The starting design is an antibody Fv modelled against a Bacteroidota protein that contains the N-terminal domain of the ATP synthase F1 delta/epsilon subunit.

Target: MKLEIISPEKTYFKGDVDSVTLPGILGPFQILNNHAPLISLLTKGLIEFSTNGHIKEMKISDGFVEVSNNNITVCIDPIKKKVKLDE

Starting design: VH: QVQLVQSGAEVKKPGSSVKVSCKASGYTSLFYAISWVRQAPGQGLEYLGIILIMIKTINYNEKFKGRVTITADKSTSTAYMELSSLRSEDTAVYYCARINLRRSSPYYGLEVWGQGTMVTVSS VL: DVVMTQSPLSLPVTLGQPASISCRSSQSLLDSFQVIILYWFQQRPGQSPRRLIYEVSKRDSGVPDRFSGSGSGTDFTLKISRVEAEDVGVYYCMQFNFYQSTFGQGTKLEIK

The two are predicted to dock like this:
């Protein structure tokens, strides 16, 4: 599977992964190879993914994910950033 | 405040195409969707399609798939909807609407509508 | 596809009396998308649609407190506690699921 984790400002990860666990609104859920197409909202929590035999983690405050044809695109707002409220 | 300004009214002949623009001003977050909706005279609201701006994912109402093309230009904060092979039944007001997708925002799910674009298809 | 069904389609109401509009989805909005994204819109004669209620029950800014939304799963309701002359128009429920936005047929509210 290919994973890309992005925000409006930068790319946090792009590469091959064996698994991705995402903080869904109803609880954590996992994406494995050949997962059905999905678009879902993410909540505050932990992204966990397995790449090259290593487990990596990333905390987020907001996001959404698209899964299609073994491509996983995660759009996030990192936990360290406050929501910017513009008038 | 986010404001959506749409292009002006158009009169079109059957078989031609129309391209409606929707420019956002104000807040420029990329965590939003743009949906396109139309309303024929005396009828209800009918969904055409949606674009998720950050990932450029586009979904169309199956009724219009093949005739509707939705695009966006992030550098100008403008979304476009093009409807081809126009028929008299396509006479309607066409709206764009922006939906905030930032879950932690107090404005999550807030929808802002453009003013509408009247498209008249007549011989 | 999610189908939204409103009732009634026509709602004549005496001024100052309550009004209630029902919206039913063909699938549970929570189960399908892990999110309840249900809106209520008002369209006054000759105007663009305007959102009244978001996330089932939350009023938009400037919406009078006589408007309330409720419901869960597949059954949702918009209530107006005391109808005023300015409330004339067509009311729509809408769901958003990232794949599509679908609307109910509309409920035309009129003063008797």
């Amino acid at each position: 599977m290919k994973l890309e984790i992005i925000s409006p400002e930068k790319t946090y990860f792009k590469g091959d992964v064996d698994s991705v666990t995402l903080p869904g609104i109803l609880g954590p859920f996992q994406i494995l190879n050949n997962h059905a197409p999905l678009i879902s909202l993410l909540t505050k929590g932990l992204i966990e993914f397995s790449t090259n035999g290593h487990i990596k983690e990333m905390k987020i405050s907001d996001g959404f994910v698209e899964v299609s044809n073994n491509n996983i695109t995660v759009c996030i707002d990192p936990i360290k950033k406050k929501v910017k409220l513009d008038e | 405040q986010v404001q959506l300004v749409q292009s002006g009214a158009e009169v079109k002949k059957p078989g031609s195409s129309v391209k409606v623009s929707c420019k956002a001003s104000g807040y420029t977050s990329l965590f939003y969707a743009i949906s396109w909706v139309r309303q024929a005279p005396g009828q209800g609201l009918e969904y055409l399609g949606i674009i998720l701006i950050m990932i450029k994912t586009i979904n169309y109402n199956e009724k219009f798939k093949g005739r509707v093309t939705i695009t966006a230009d992030k550098s100008t904060s403008t979304a476009y909807m093009e409807l081809s092979s126009l028929r008299s039944e396509d006479t309607a007001v066409y709206y764009c609407a922006r939906i905030n997708l930032r879950r932690s925002s107090p404005y999550y799910g807030l929808e802002v509508w453009g003013q509408g674009t009247m498209v008249t298809v007549s011989s | 596809d999610v189908v939204m069904t409103q009732s009634p389609l026509s709602l004549p109401v005496t001024l100052g009396q309550p009004a209630s509009i029902s919206c039913r989805s063909s699938q549970s909005l929570l189960d399908s998308f892990q999110v309840i994204i249900l809106y209520w819109f008002q369209q006054r004669p000759g105007q663009s649609p305007r959102r009244l209620i978001y996330e089932v029950s939350k009023r938009d800014s400037g919406v009078p407190d006589r408007f309330s939304g409720s419901g869960s799963g597949t059954d949702f309701t918009l209530k107006i506690s005391r109808v005023e002359a300015e409330d004339v128009g067509v009311y729509y429920c809408m769901q958003f699921n990232f794949y599509q936005s679908t609307f109910g047929q509309g409920t035309k509210l009129e003063i008797k």

Numbering is sequential along each chain. Binder residues are marked VH or VL, and unmarked residues belong to the target. The VH loops cover a largely hydrophobic strand surface around F64 and C75 and make polar contacts with D62, E66 and D77. The VL loops lie against I25, L26, I39 and L41. Every structure and outcome here is a prediction, with no binding measurement behind it. Each mutant is built from and compared with the baseline, the best design so far.

## Mutant 1

VH Y27 rests on D86, and VL V35 on I25 and L41. What do VH Y27F and VL V35Q do?

Prediction: The calculation has no clear preference, so the baseline stays. VH F27 loses steady contact, while VL Q35 keeps I25 and hydrogen-bonds to S40 and the L41 backbone. The new bonds may only offset lost packing.

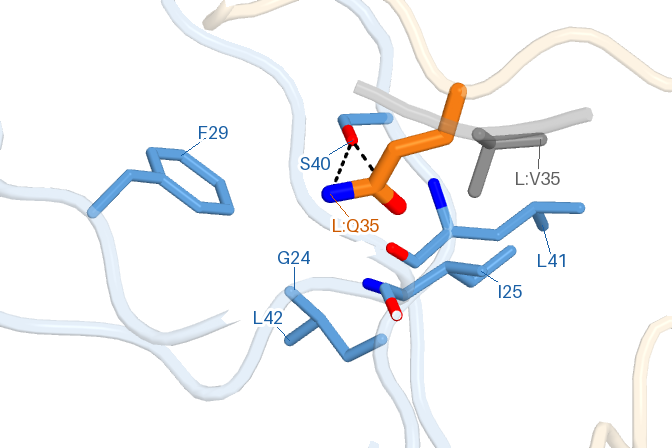
VL V35Q near I25, S40 and L41, with the old binder overlaid on the new pose, the old side chain gray, the new one orange and target residues blue. In every panel, a dashed line is a polar contact in that particular model; the text counts only contacts that most of the models share.

## Mutant 2

VH T57 hydrogen-bonds to E66, and VH R102 forms a salt bridge with D77. How do two amides, VH T57N and VH R102Q, compare?

Prediction: They come out about level and are not kept. Each hydrogen-bonds to the same partner as before, suggesting that a neutral donor can serve at D77.

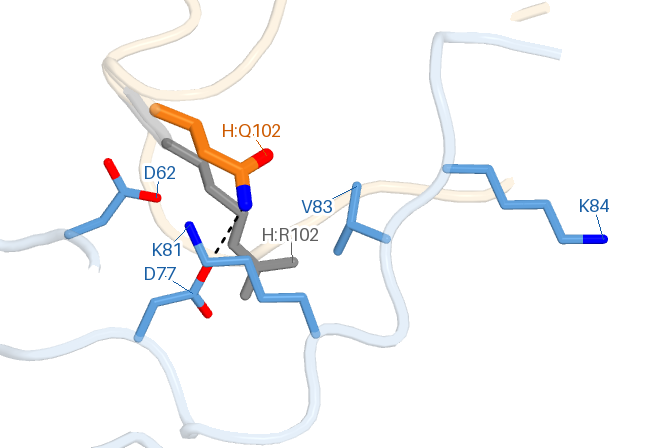
VH R102Q with D62, D77 and K81.

## Mutant 3

VH R102K alters the partner of D77, while VL F98Y adds a hydroxyl to the ring against I39 and L41. What follows?

Prediction: Little changes, and the baseline stands. Lysine retains the salt bridge and also touches D62, and tyrosine covers the same hydrophobic pair, so the essential chemistry seems intact.

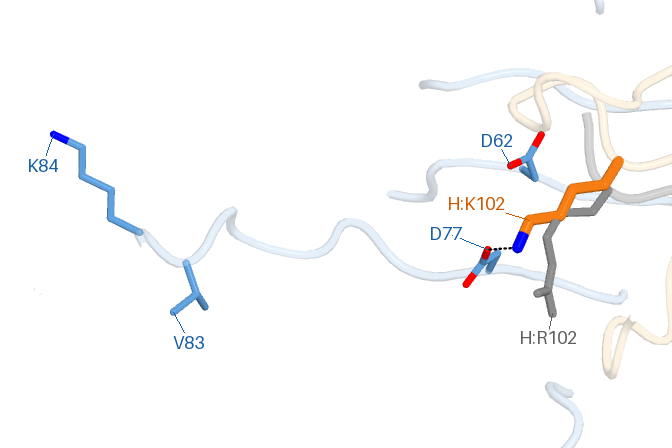
VH R102K with D62, D77 and V83.

## Mutant 4

VH Y108 contacts L41, and VL Q34 contacts L26. How do the less polar VH Y108F and VL Q34L fare?

Prediction: The pair is neither favored nor disfavored, and is set aside. VH F108 still meets L41, apparently without needing a hydroxyl, while VL L34 finds no stable partner.

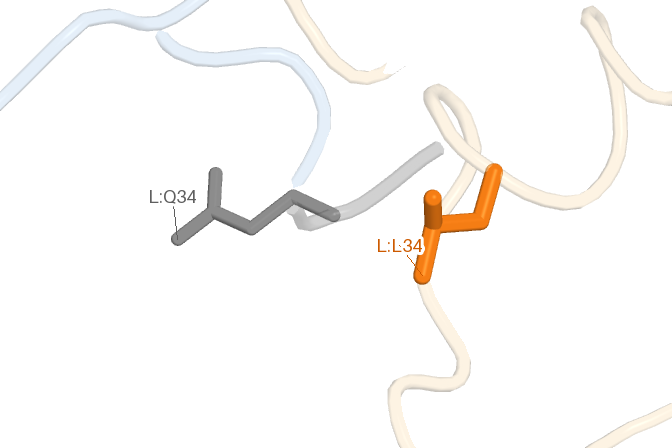
VL Q34L, with the old binder overlaid on the new pose and no target residue near enough to draw.

## Mutant 5

VH S104 hydrogen-bonds to D62 through both backbone and side chain. What does the extra methyl of VH S104T bring?

Prediction: The result is a near tie, leaving the baseline in place. Threonine preserves the bonding and adds packing on D62, though VH P106 and VH Y107 leave L85.

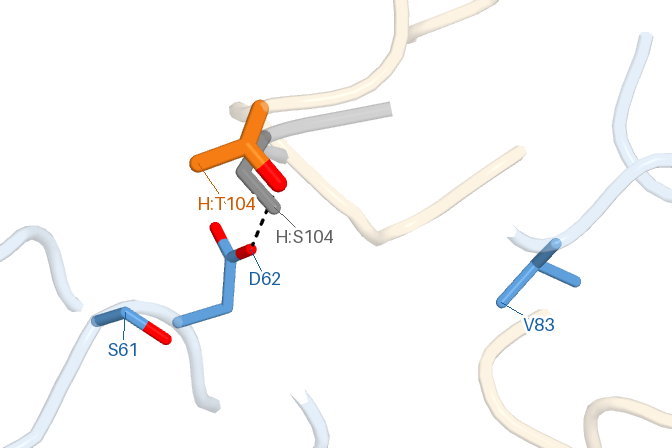
VH S104T with S61, D62 and V83.

## Mutant 6

VH Y107 lies on L85, and VL F98 on I39 and L41. What happens with VH Y107F and VL F98G?

Prediction: The calculation disfavors this mutant, and it is dropped. Its pose is too uncertain to show contacts. Stripping a ring from the hydrophobic patch seems likelier to hurt than removing a hydroxyl, but neither replacement is tested alone.

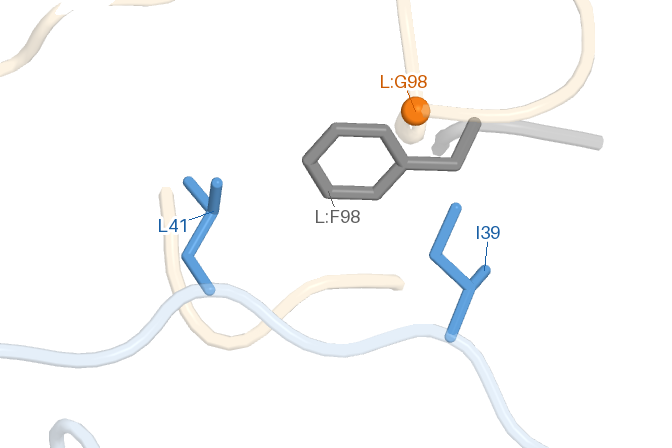
VL F98G with I39 and L41.

## Mutant 7

In CDR-H3, VH R103 leans on I25 while its backbone hydrogen-bonds to D62. How does VH R103Y compare?

Prediction: Tyrosine is strongly favored and enters the baseline. It keeps both contacts and also reaches L41, so an aromatic ring probably suits this hydrophobic spot better than a charged, flexible chain. Among other shifts, VL F33 gains contact with L38 and S40.

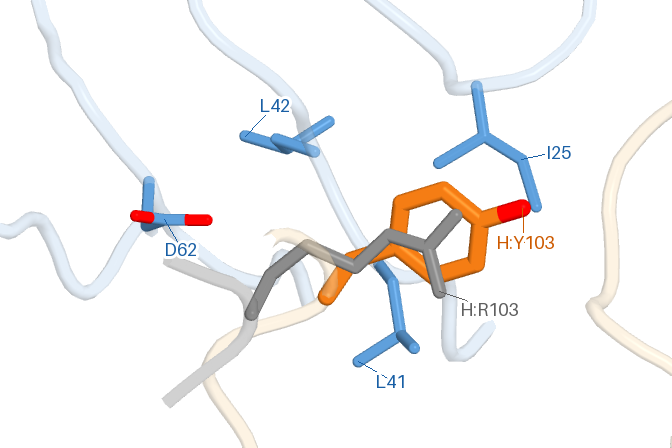
VH R103Y with I25, L41, L42 and D62.

## Mutant 8

VH N100 only grazes E87. What does the positive charge of VH N100K do?

Prediction: It makes no clear difference and is not retained. The lysine holds no steady contact, suggesting that a nearby acid is not enough to secure a salt bridge. VH R102 gains one with D62, but VH Y103 and VH S104 lose their backbone bonds there.

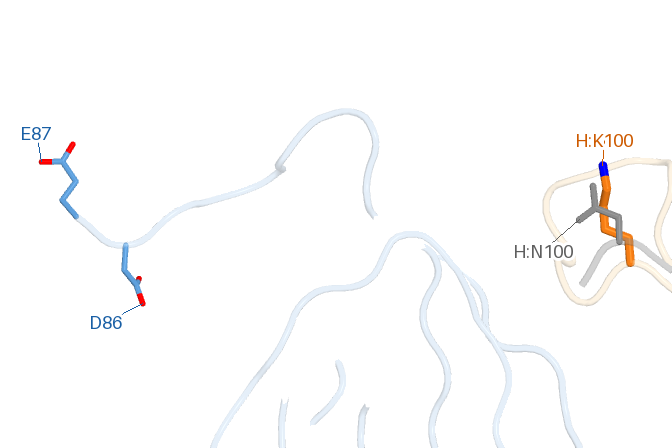
VH N100K with D86 and E87.

## Mutant 9

VH L101, in CDR-H3, sits against L41 and F64. What comes of enlarging it with VH L101W?

Prediction: Tryptophan is disfavored, so leucine stays. The ring additionally reaches I39, but VH Y103 and VH S104 lose their backbone bonds to D62, and VL F98 leaves L41. Crowding is plausible, although Mutant 8 loses the same contacts without penalty.

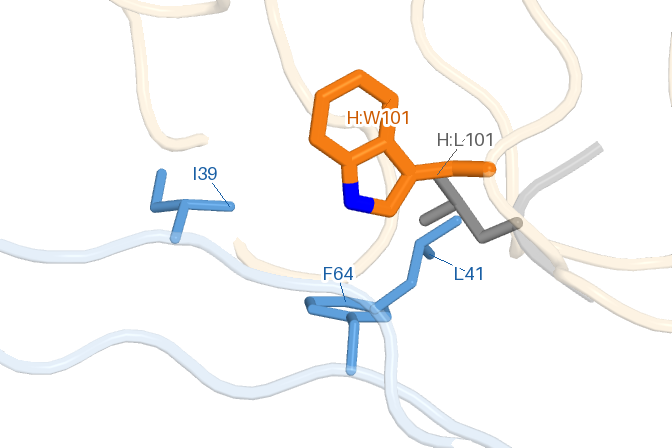
VH L101W with I39, L41 and F64.

## Mutant 10

VH F31, in CDR-H1, covers G63, F64, C75 and I76, whereas VL D31 brushes L26. Where do VH F31V and VL D31F lead?

Prediction: The calculation strongly disfavors them, and the baseline holds. VH V31 retains only F64, and VL F31 still hardly reaches L26. Losing the broad VH ring is the likely cost, though the VL replacement may contribute.

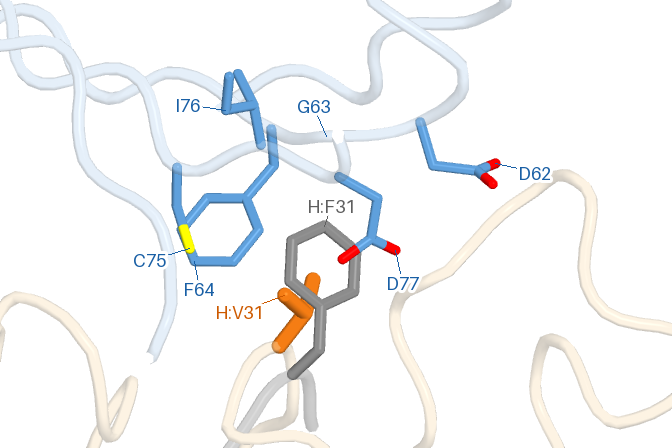
VH F31V with G63, F64, C75 and I76.

## Mutant 11

VH L101D places an acid where leucine meets L41 and F64, and VH S104R places a base where serine bonds to D62. How does the combination fare?

Prediction: It is heavily disfavored and discarded, and no reliable pose emerges. Burying a carboxylate against hydrophobic residues is probably costly, and arginine may be too long for the serine site despite its complementary charge.

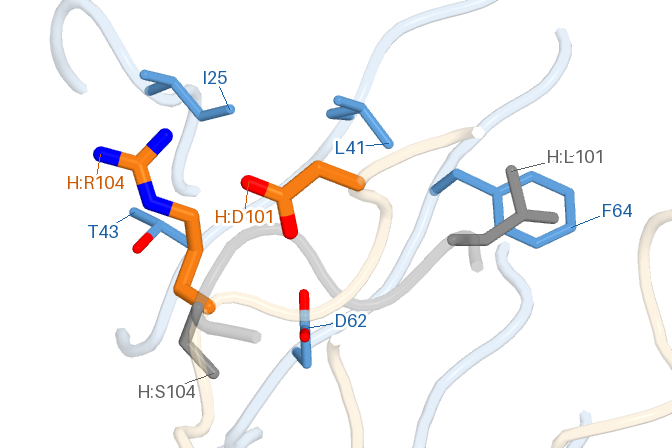
VH L101D and VH S104R with L41, D62 and F64.

## Mutant 12

VH I55, in CDR-H2, touches F64 and E66, while VH L110 has no stable target contact. What do VH I55F and VH L110F change?

Prediction: The calculation favors the pair, and both join the baseline. VH F55 spreads across F64, V65, E66, T73, V74 and C75, while VH F110 remains off the interface. Wider coverage of the strands is the likeliest explanation, though the two effects are not separated.

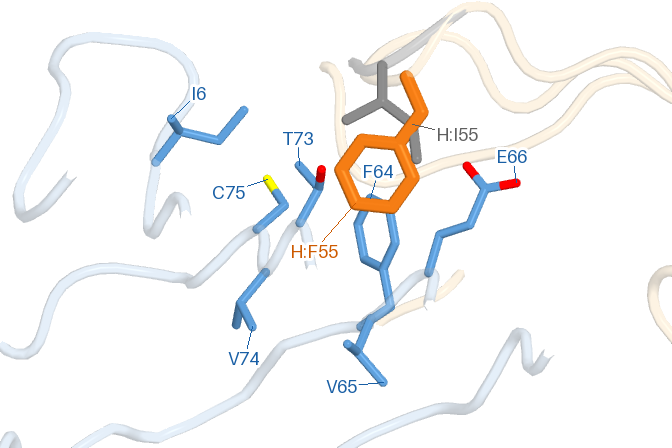
VH I55F with F64, V65, E66, T73, V74 and C75.

## Mutant 13

VH L30 rests on P8, and VL V35 now on L26. What is the effect of VH L30G with VL V35P?

Prediction: This mutant is favored and becomes the baseline. VH G30 only skims P8 and F64, VL P35 contacts both I25 and L26, and VL Q34 gains a bond to the L41 backbone. Proline may steady CDR-L1, or glycine may let CDR-H1 settle, as VH F31 now reaches D62.

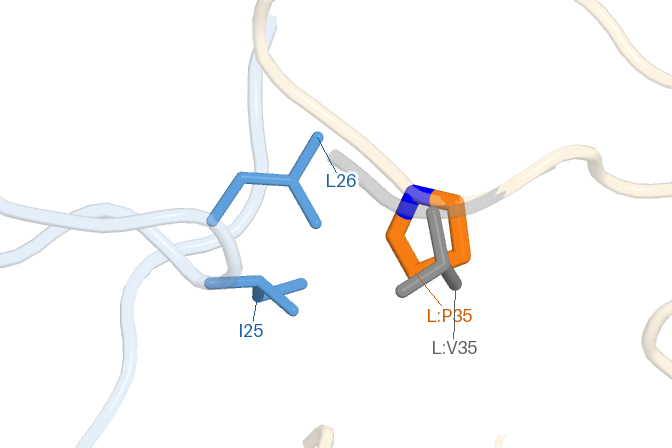
VL V35P with I25 and L26.

## Mutant 14

VH L101 spans L41 and F64, and VL S32 lies at the edge of L26. How do VH L101V and VL S32F compare?

Prediction: Together they are strongly disfavored, and neither is kept. Valine loses L41, VL F32 gains nothing, and VH Y103 loses its backbone bond to D62. Valine may be too short to bridge the patch, though the added VL ring could share the blame.

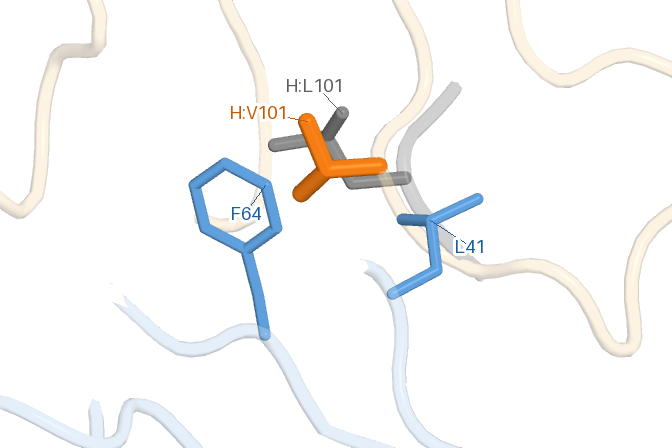
VH L101V with L41 and F64.

## Mutant 15

VH G30 skims P8 and F64, while VH Y103 contacts I25, L41 and D62. What results from VH G30Y and VH Y103F?

Prediction: The calculation disfavors them by a wide margin, so the baseline remains. VH Y30 lies on P8, VH F103 keeps the tyrosine's contacts, and VH F31 leaves D62. These small shifts do not explain so large a drop; either the added bulk or the missing hydroxyl could matter.

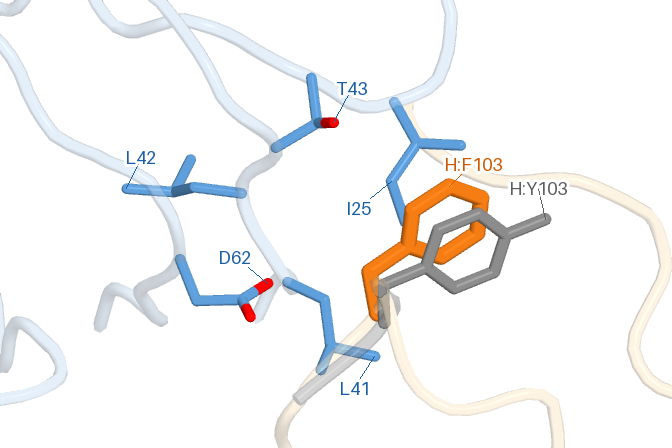
VH Y103F with I25, L41, T43 and D62.

## What this target wants

The best design of the series carries VH L30G, VH I55F, VH R103Y, VH L110F and VL V35P, and the calculation strongly favors it over the start.

Final design: VH: QVQLVQSGAEVKKPGSSVKVSCKASGYTSGFYAISWVRQAPGQGLEYLGIILIMFKTINYNEKFKGRVTITADKSTSTAYMELSSLRSEDTAVYYCARINLRYSSPYYGFEVWGQGTMVTVSS VL: DVVMTQSPLSLPVTLGQPASISCRSSQSLLDSFQPIILYWFQQRPGQSPRRLIYEVSKRDSGVPDRFSGSGSGTDFTLKISRVEAEDVGVYYCMQFNFYQSTFGQGTKLEIK

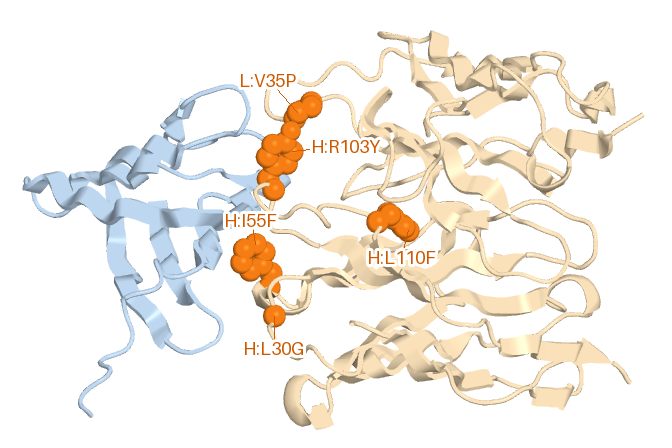
The final complex, with the target pale blue, the binder pale orange and side chains that differ from the start as orange spheres.

The predictions favor aromatic rings on the target's hydrophobic surfaces: VH F31 and VH F55 around F64 and C75, VH Y103 against I25 and L41, and VL F98 (or tyrosine) on I39 and L41. Of these, only VH Y103 has its benefit isolated. Between L41 and F64, the medium-sized VH L101 fares best of the residues tried.

The acids D62, E66 and D77 are met by hydrogen-bond donors at VH 104, VH 57 and VH 102, where similar polar residues do about equally well. Glycine at VH 30 and proline at VL 35 are favored as a pair.

The predictions argue against shrinking VH F31 or VL F98, making VH L101 bulkier, shorter or acidic, and combining VH G30Y with VH Y103F. Added bulk appears useful where it covers hydrophobic target surface without crowding its neighbors.